The target was a YdhG-like domain-containing protein from Micrococcales: MAPFETVEAYLSALSGPSRDAVERLRATILAELPGAEERISYGIPAFFVDGRVAMYVAGWKGHVSVYPIPEGDEAYAAETAPYVAGRGTLKFPLSAPLPLELVARTARLHLNRVRGTGQPAG

The starting binder was a 116-residue nanobody: QVQLVESGGGLVRTGGSLRLSCAASGSILLGSEVKWYRQAPGLQREWIATIHILGFTDYASSVEGRFTGSRENEETVYLYLNNLEPEDTAVYYCEVESSAYGLTYWGQGTQVTVSS

Here is the predicted structure of the unmutated complex.
């Protein structure tokens, strides 16, 4: 099975409910990441800002996921806690409403990380 | 045809180490989550490790600190088993679940036997 070459090809392979959910995540993320470039990386959609990857999304049979979990304040940590699936994953079941405001906040935190941290020393 | 094959099992003494591999044809590991399970005789299959798409790893408490999963490349994932105990004796399986298509693959398993 060949890897997907484009985000559009990836989206076309998703089931209807999963595709709808990933498209809503994508739209929410793009609204928060001005000028973002979309690529396939690690076999899933990735959003790049200023040549640096800000975040990833994936669609699954019963959920959608975003990667990685950014650092945030105590309120953000509390709000994300129900969706944490291991150390780097926020997992959103398709059986519940997508928390799009949380996804937007996640994208803004990643934007701040990409622009605020610059190139780390050594 | 996509094939998923575990290997690297064997007989080892208590305190020993093994490296298990999960090898896949056709680059199915890209965009996929890999989980390791084991099944001892007479017991239910037990989840022991998850290697997420981006390489983040999570472990069951029974193996945390002793087992390490990693992605080698697009075709191979490893599970390093250290400080093995007789209770780790089991058949070890990998499961690959692809995102997008939602397909799931299982290997045939590899036997690990830990002697005292």
């Amino acid at each position: 099975m060949a890897p997907f070459e484009t985000v559009e090809a990836y989206l076309s392979a998703l089931s209807g409910p999963s595709r709808d959910a990933v498209e809503r995540l994508r739209a929410t993320i793009l609204a928060e990441l001005p000028g973002a470039e979309e690529r396939i990386s690690y076999g899933i959609p990735a959003f790049f800002v200023d040549g640096r990857v800000a975040m990833y999304v994936a669609g699954w049979k019963g959920h959608v996921s975003v990667y990685p979990i950014p650092e945030g304040d105590e309120a953000y940590a509390a709000e994300t806690a129900p969706y944490v699936a291991g150390r780097g994953t926020l997992k959103f079941p398709l059986s519940a409403p997508l928390p799009l405001e949380l996804v937007a906040r996640t994208a803004r935190l990643h934007l701040n990380r990409v622009r605020g941290t610059g190139q780390p020393a050594g | 045809q996509v094939q998923l094959v575990e290997s690297g099992g064997g007989l080892v003494r208590t305190g020993g180490s093994l490296r298990l591999s999960c090898a896949a044809s056709g680059s199915i590991l890209l965009g996929s989550e890999v989980k390791w399970y084991r099944q001892a005789p007479g017991l239910q299959r037990e989840w022991i490790a998850t290697i997420h798409i981006l390489g983040f790893t999570d472990y069951a408490s029974s193996v945390e600190g002793r087992f390490t999963g990693s992605r080698e490349n697009e075709e191979t994932v490893y599970l390093y088993l250290n400080n093995l105990e007789p209770e780790d004796t089991a058949v070890y399986y990998c499961e690959v679940e692809s995102s997008a298509y939602g397909l799931t693959y299982w290997g045939q398993g590899t036997q690990v036997t830990v002697s005292s």

The site combined the target's N-terminal residues M1 to F4, helical Y10 and A13, strand residues I44, Y56, Y67 and T89, and loops carrying Y42, W60 and G86 to G88. All three binder CDRs reached it. Numbering is sequential along each chain and follows no antibody scheme. Every structure here, and every gain, loss or tie, was computed rather than measured.

## Variant 1: S27F

Binder S27, in CDR1, only grazed target M1. With S27F in place, predicted binding was weaker than for the starting baseline. The ring also just grazed M1, although binder I28 gained contact with target P3. A large hydrophobic group left without a partner may have been the cost.

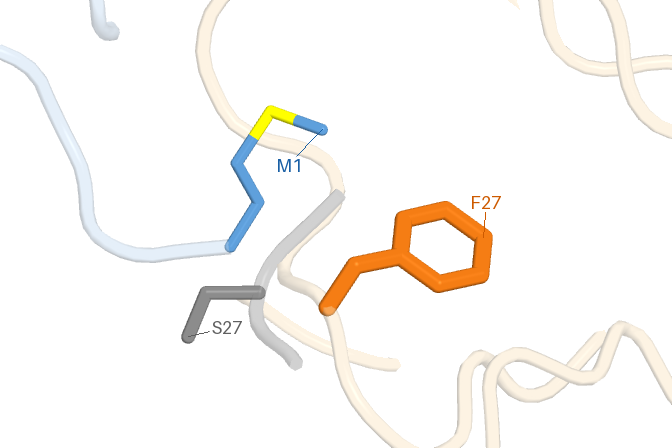
S27F beside target M1, with the old side chain gray, the new one orange and the target blue. In every panel, a dashed line is a polar contact in that particular model; the discussion ignores those that don't recur across predictions.

## Variant 2: S27A+L54F+A100V

Binder S27 brushed target M1, L54 in CDR2 lay against target Y42, Y56 and Y67, and A100 in CDR3 met target F4 and Y10 while hydrogen bonding to G59, backbone to backbone. Once these replacements were made, the modelled grip was far looser than the baseline's. F54 kept its tyrosine partners, but V100 lost the G59 bond, and binder S99 lost its bond to target Y10. Crowding at 100 is plausible, though it was not isolated.

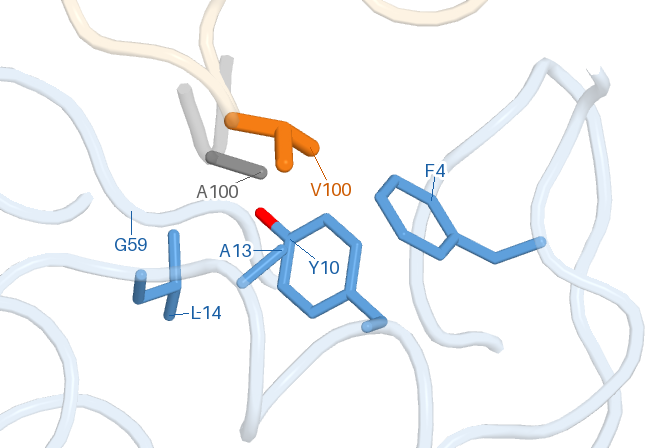
A100V with target F4, Y10, A13 and G59.

## Variant 3: L103F

Binder L103, in CDR3, scarcely reached target M1. For the L103F variant, predicted affinity stayed about level. The phenylalanine found no lasting partner, suggesting a peripheral position.

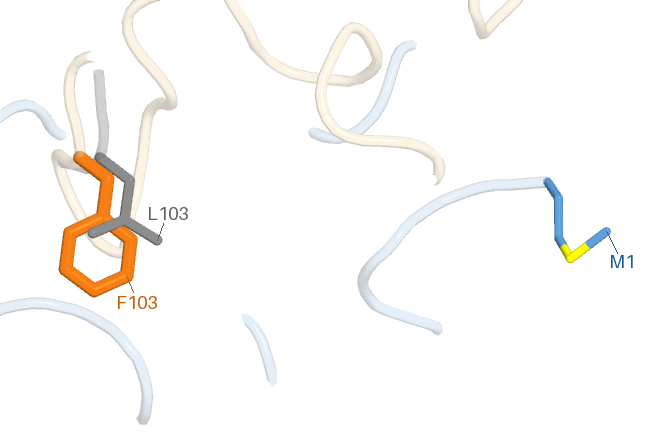
L103F with target M1.

## Variant 4: I28T

Binder I28, in CDR1, made only glancing contact with target M1. I28T rendered the binder stickier in the model and entered the baseline. T28 rested on target P3 and formed a backbone hydrogen bond with M1, whose backbone also bonded to binder S27. The smaller, more polar side chain probably let the two main chains approach.

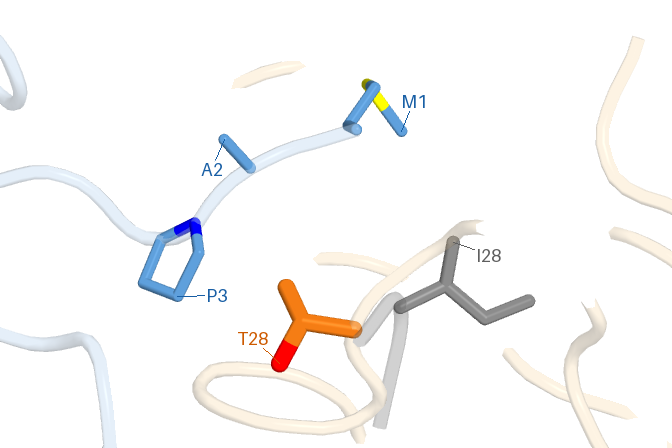
I28T with target M1, A2 and P3.

## Variant 5: F56W

Binder F56, in CDR2, leaned on target P68 and G88. F56W yielded a binder expected to grip about as firmly as the baseline, and was not kept. The indole met target Y67, R87 and G88 and the residue bonded to the R87 backbone, but losing P68 may have offset this.

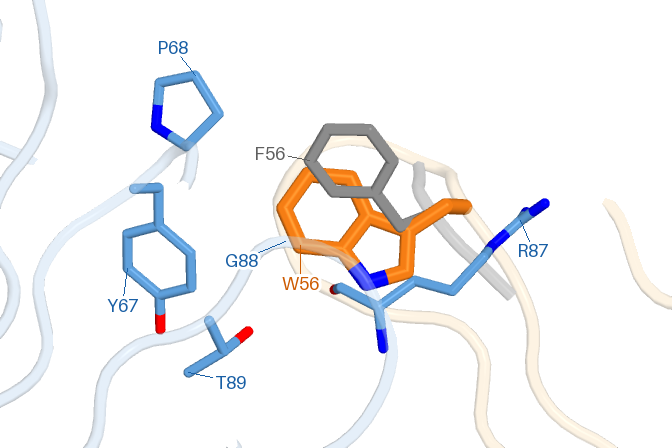
F56W with target Y67, P68, R87 and G88.

## Variant 6: G31D

Binder G31, in CDR1, shared a backbone hydrogen bond with target Y42. Introducing G31D severely compromised predicted affinity. The aspartate sat against target G43, the Y42 bond disappeared, and binder L30 left target P3. A new salt bridge from binder E33 to target K91 did not compensate. Adding a side chain probably displaced the loop.

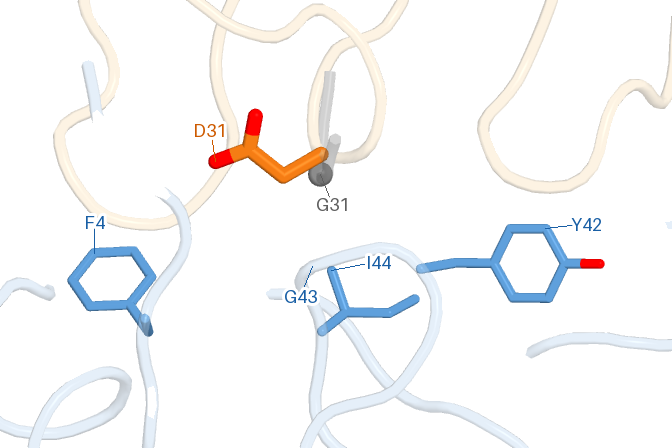
G31D with target F4, Y42, G43 and I44.

## Variant 7: L30I+E33Y+F56Y

In CDR1, L30 touched target P3 and Y42, and E33 touched target W60; binder F56 met target P68 and G88. With all three replaced, computed binding was much weaker. Y33 added a hydrogen bond to target Y67, but I30 lost P3 and the binder's new Y56 hardly engaged. Lost packing may have outweighed the bond, though no single replacement can be blamed.

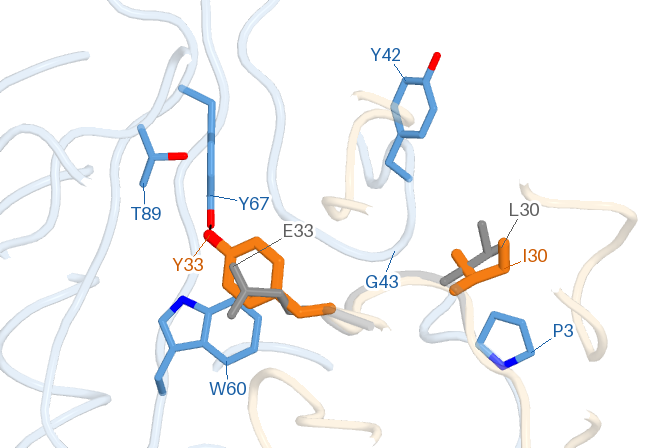
L30I+E33Y with target P3, Y42, W60 and Y67.

## Variant 8: F56L

The baseline still had F56 against target P68 and G88. Once F56L was made, the predicted grip was about as tight as before, and phenylalanine stayed. Leucine settled against target R87 instead, so an aromatic ring seemed dispensable here.

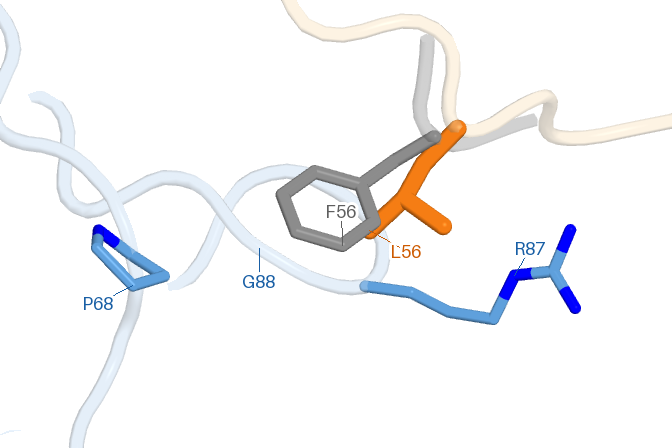
F56L with target P68, R87 and G88.

## Variant 9: A100W

Binder A100 nestled against target F4 and Y10, its backbone bonded to G59. For the A100W variant, modelled affinity fell sharply. Tryptophan reached target P3, F4 and A13 but gave up Y10 and G59, while CDR1 lost its bonds to target M1. The space apparently suited a methyl group, with an indole disturbing two loops at once.

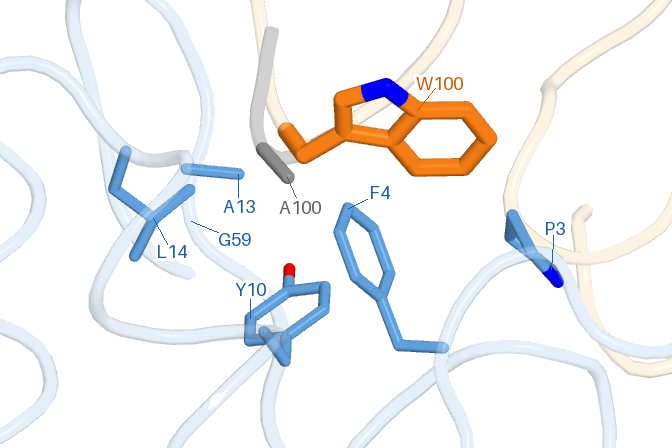
A100W with target P3, F4, Y10, A13 and G59.

## Variant 10: S98D+S99D+Y101S

In CDR3, S98 skimmed target W60, S99 lay on W60 and bonded to target Y10, and Y101 covered target M1, F4 and A13. Together the replacements left the binder far less sticky by prediction. No reliable pose emerged, so contacts cannot explain it. Putting two carboxylates near aromatic surface while removing a ring could be costly.

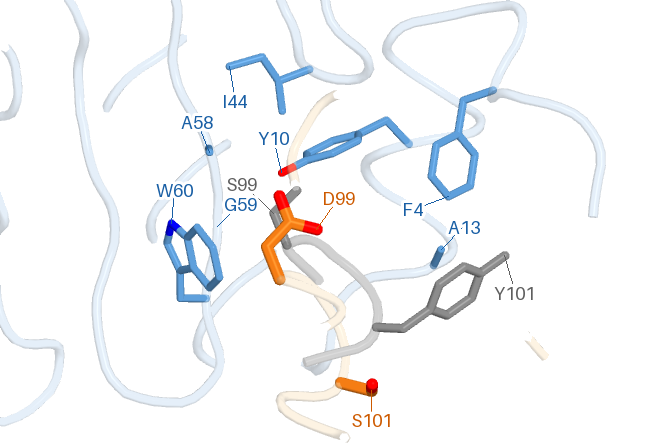
S99D+Y101S with target F4, Y10, A13 and W60.

## Variant 11: H52N+I53V+F56W

In CDR2, H52 hovered near target A85, G86 and T89, I53 met target I44 and W60, and F56 met target P68 and G88. The combination yielded a firmer predicted grip and became the baseline. N52 hydrogen bonded to T89, V53 added target Y67, and W56 added target R87. Since F56W alone had been neutral, the gain probably involved the other replacements.

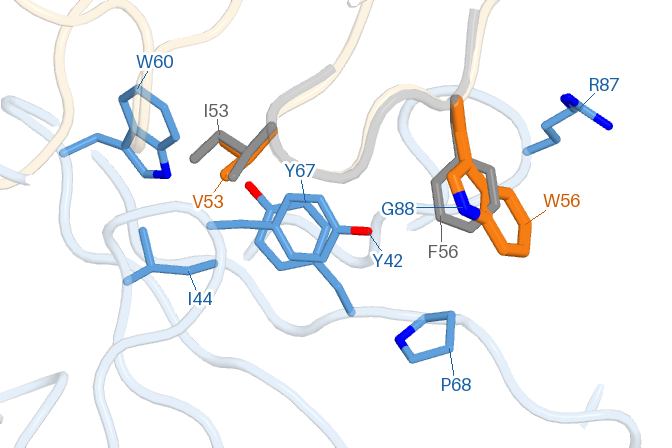
I53V+F56W with target I44, W60, Y67, P68 and R87.

## Variant 12: Y101L

Binder Y101 now rested on target F4 and A13. Introduced alone, Y101L roughly conserved computed affinity and was not adopted. Leucine only brushed A13, suggesting that the ring's packing brought little net benefit.

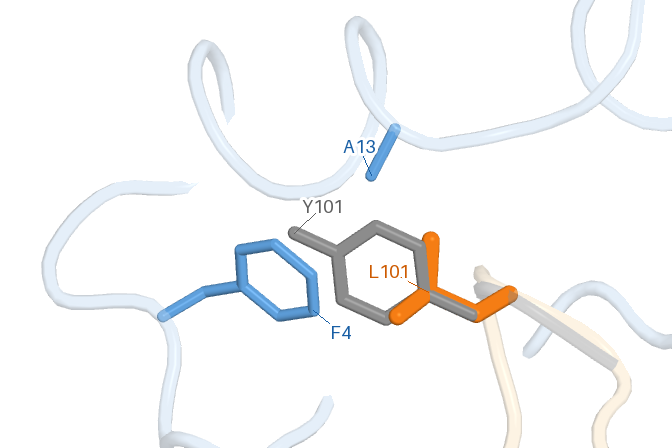
Y101L with target F4 and A13.

## Variant 13: S32M+V53M+L54F

Binder S32, in CDR1, grazed target W60; V53 contacted target I44, W60 and Y67, and L54 contacted target Y42, Y56 and Y67. With these replacements in place, predicted binding was about the same, and the baseline stood. M53 and F54 kept those partners, while M32 had no steady one. Binder W56 gained target Y67 but N52 lost its bond to target T89, perhaps an even trade.

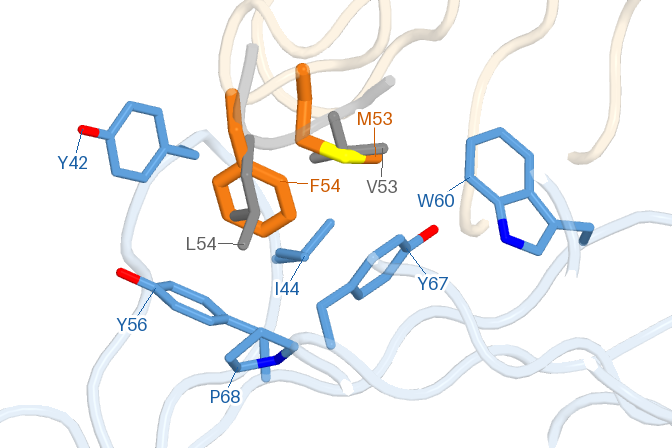
V53M+L54F with target Y42, I44, Y56, W60 and Y67.

## Variant 14: G31Y+L54M+D58Q+E97W

Binder G31 bonded to target Y42, L54 sat among the target tyrosines, D58 in CDR2 held target G86 and the R87 backbone, and E97 in CDR3 lay on target W60. Once all four were replaced, the expected grip was far looser. The model gave no trustworthy pose to interpret. G31Y is a suspect, given G31D, but was not tested alone.

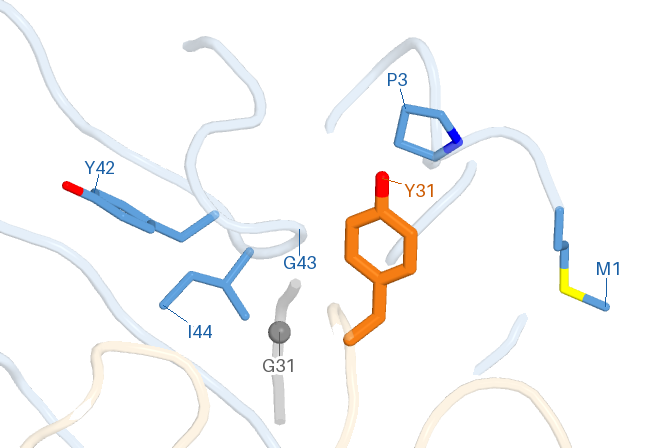
G31Y with target M1, P3, Y42 and G43.

## Variant 15: S27V+T57A+S98T+Y101L

Binder S27 by now had no stable contact, T57 in CDR2 bonded through its backbone to target R87, S98 grazed target W60, and Y101 covered target F4 and A13. For this variant, predicted affinity rose, and all four replacements joined the baseline. L101 lay against target M1 and A13, while V27, A57 and T98 made only marginal contacts. These contacts do not explain the gain.

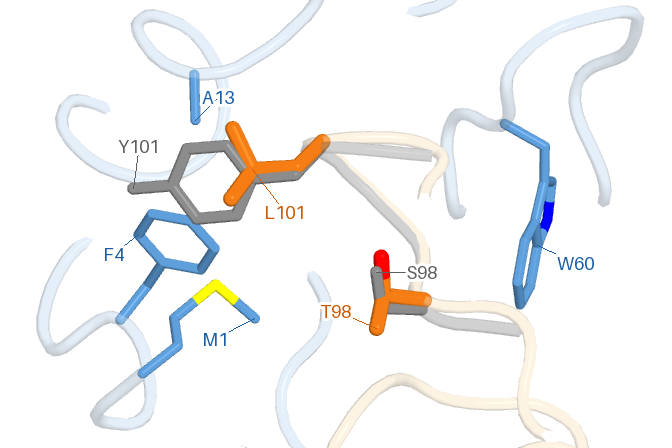
S98T+Y101L with target M1, F4, A13 and W60.

## Variant 16: N52Q

Binder N52 touched target Y67 and hydrogen bonded to T89. N52Q left the modelled binder about as sticky as before, so asparagine remained. Glutamine kept the T89 bond and exchanged Y67 packing for a bond to the target A85 backbone. Either amide seemed adequate.

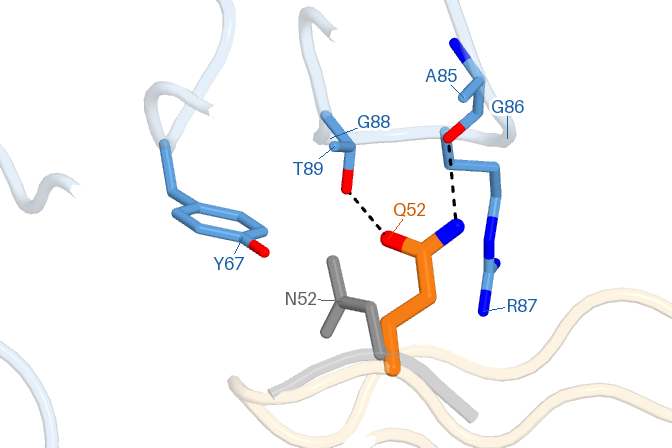
N52Q with target Y67, A85 and T89.

## Variant 17: G31H

Binder G31 still paired with the backbone of target Y42. G31H yielded a binder predicted to grip less firmly than the baseline. Histidine preserved that bond and touched target F4 and G43, but binder G26 and T28 lost their backbone bonds to target M1. As with aspartate, making room for a side chain apparently unsettled CDR1.

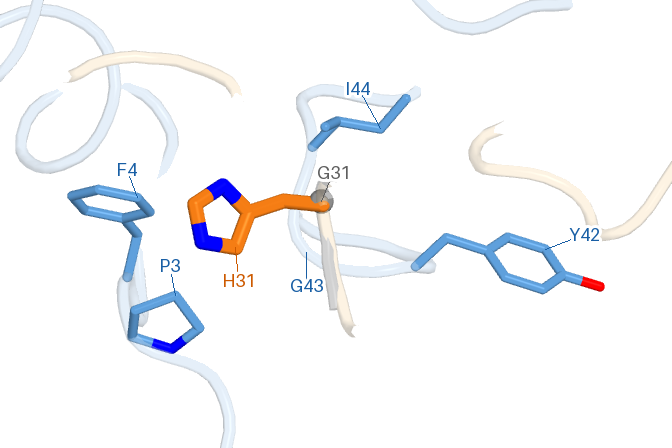
G31H with target F4, Y42 and G43.

## Variant 18: N52V+A100T+L101G

Binder N52 engaged target Y67 and T89, A100 engaged target F4, Y10 and G59, and L101 touched target M1 and A13. Introduced together, the replacements compromised computed affinity. V52 lost the T89 bond, T100 lost Y10 and G59, G101 had no steady partner, and CDR1's backbone bonds to M1 went too. Any of these losses could have contributed.

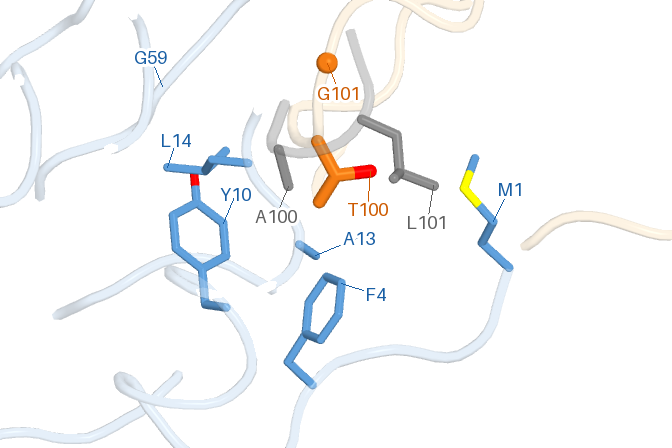
A100T+L101G with target M1, F4, Y10, A13 and G59.

## The resulting design

The best design was variant 15, carrying S27V+I28T+H52N+I53V+F56W+T57A+S98T+Y101L. It was predicted to bind far better than the start, with a confidently modelled interface.

Its sequence was: QVQLVESGGGLVRTGGSLRLSCAASGVTLLGSEVKWYRQAPGLQREWIATINVLGWADYASSVEGRFTGSRENEETVYLYLNNLEPEDTAVYYCEVETSALGLTYWGQGTQVTVSS

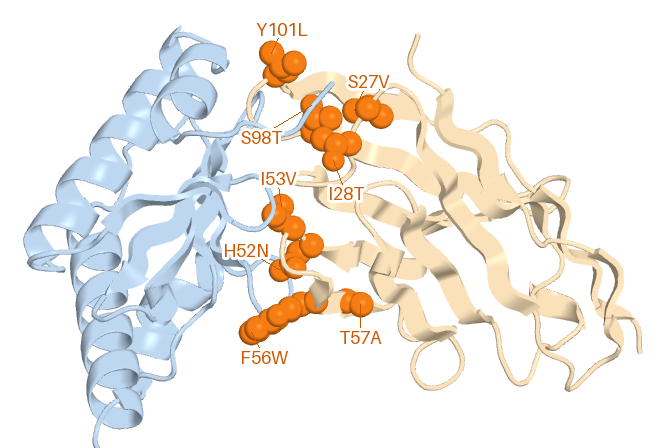
The final complex, with the target pale blue, the binder pale orange and side chains that differ from the start as orange spheres.

## What this target wants

The predictions favored close backbone contact: binder G26 and T28 with target M1, G31 with target Y42, and A100 with target G59. Threonine at 28 was the only replacement that helped on its own. Glycine at 31 and alanine at 100 look worth preserving, since every variant enlarging either fared worse.

In CDR2, they favored hydrophobic side chains at 53 and 54 against target I44, W60 and the tyrosines, and an amide at 52 facing target T89. Binder position 56 accepted phenylalanine, tryptophan or leucine, and 101 accepted tyrosine or leucine. The best design also retained L30 on target P3 and Y42, D58 at target R87, S99 at target Y10, and E33 and E97 on target W60, though none was varied alone.

The predictions argued against a bulky ring at binder position 27, and above all against extra bulk that wins local contacts at the expense of the backbone hydrogen bonds.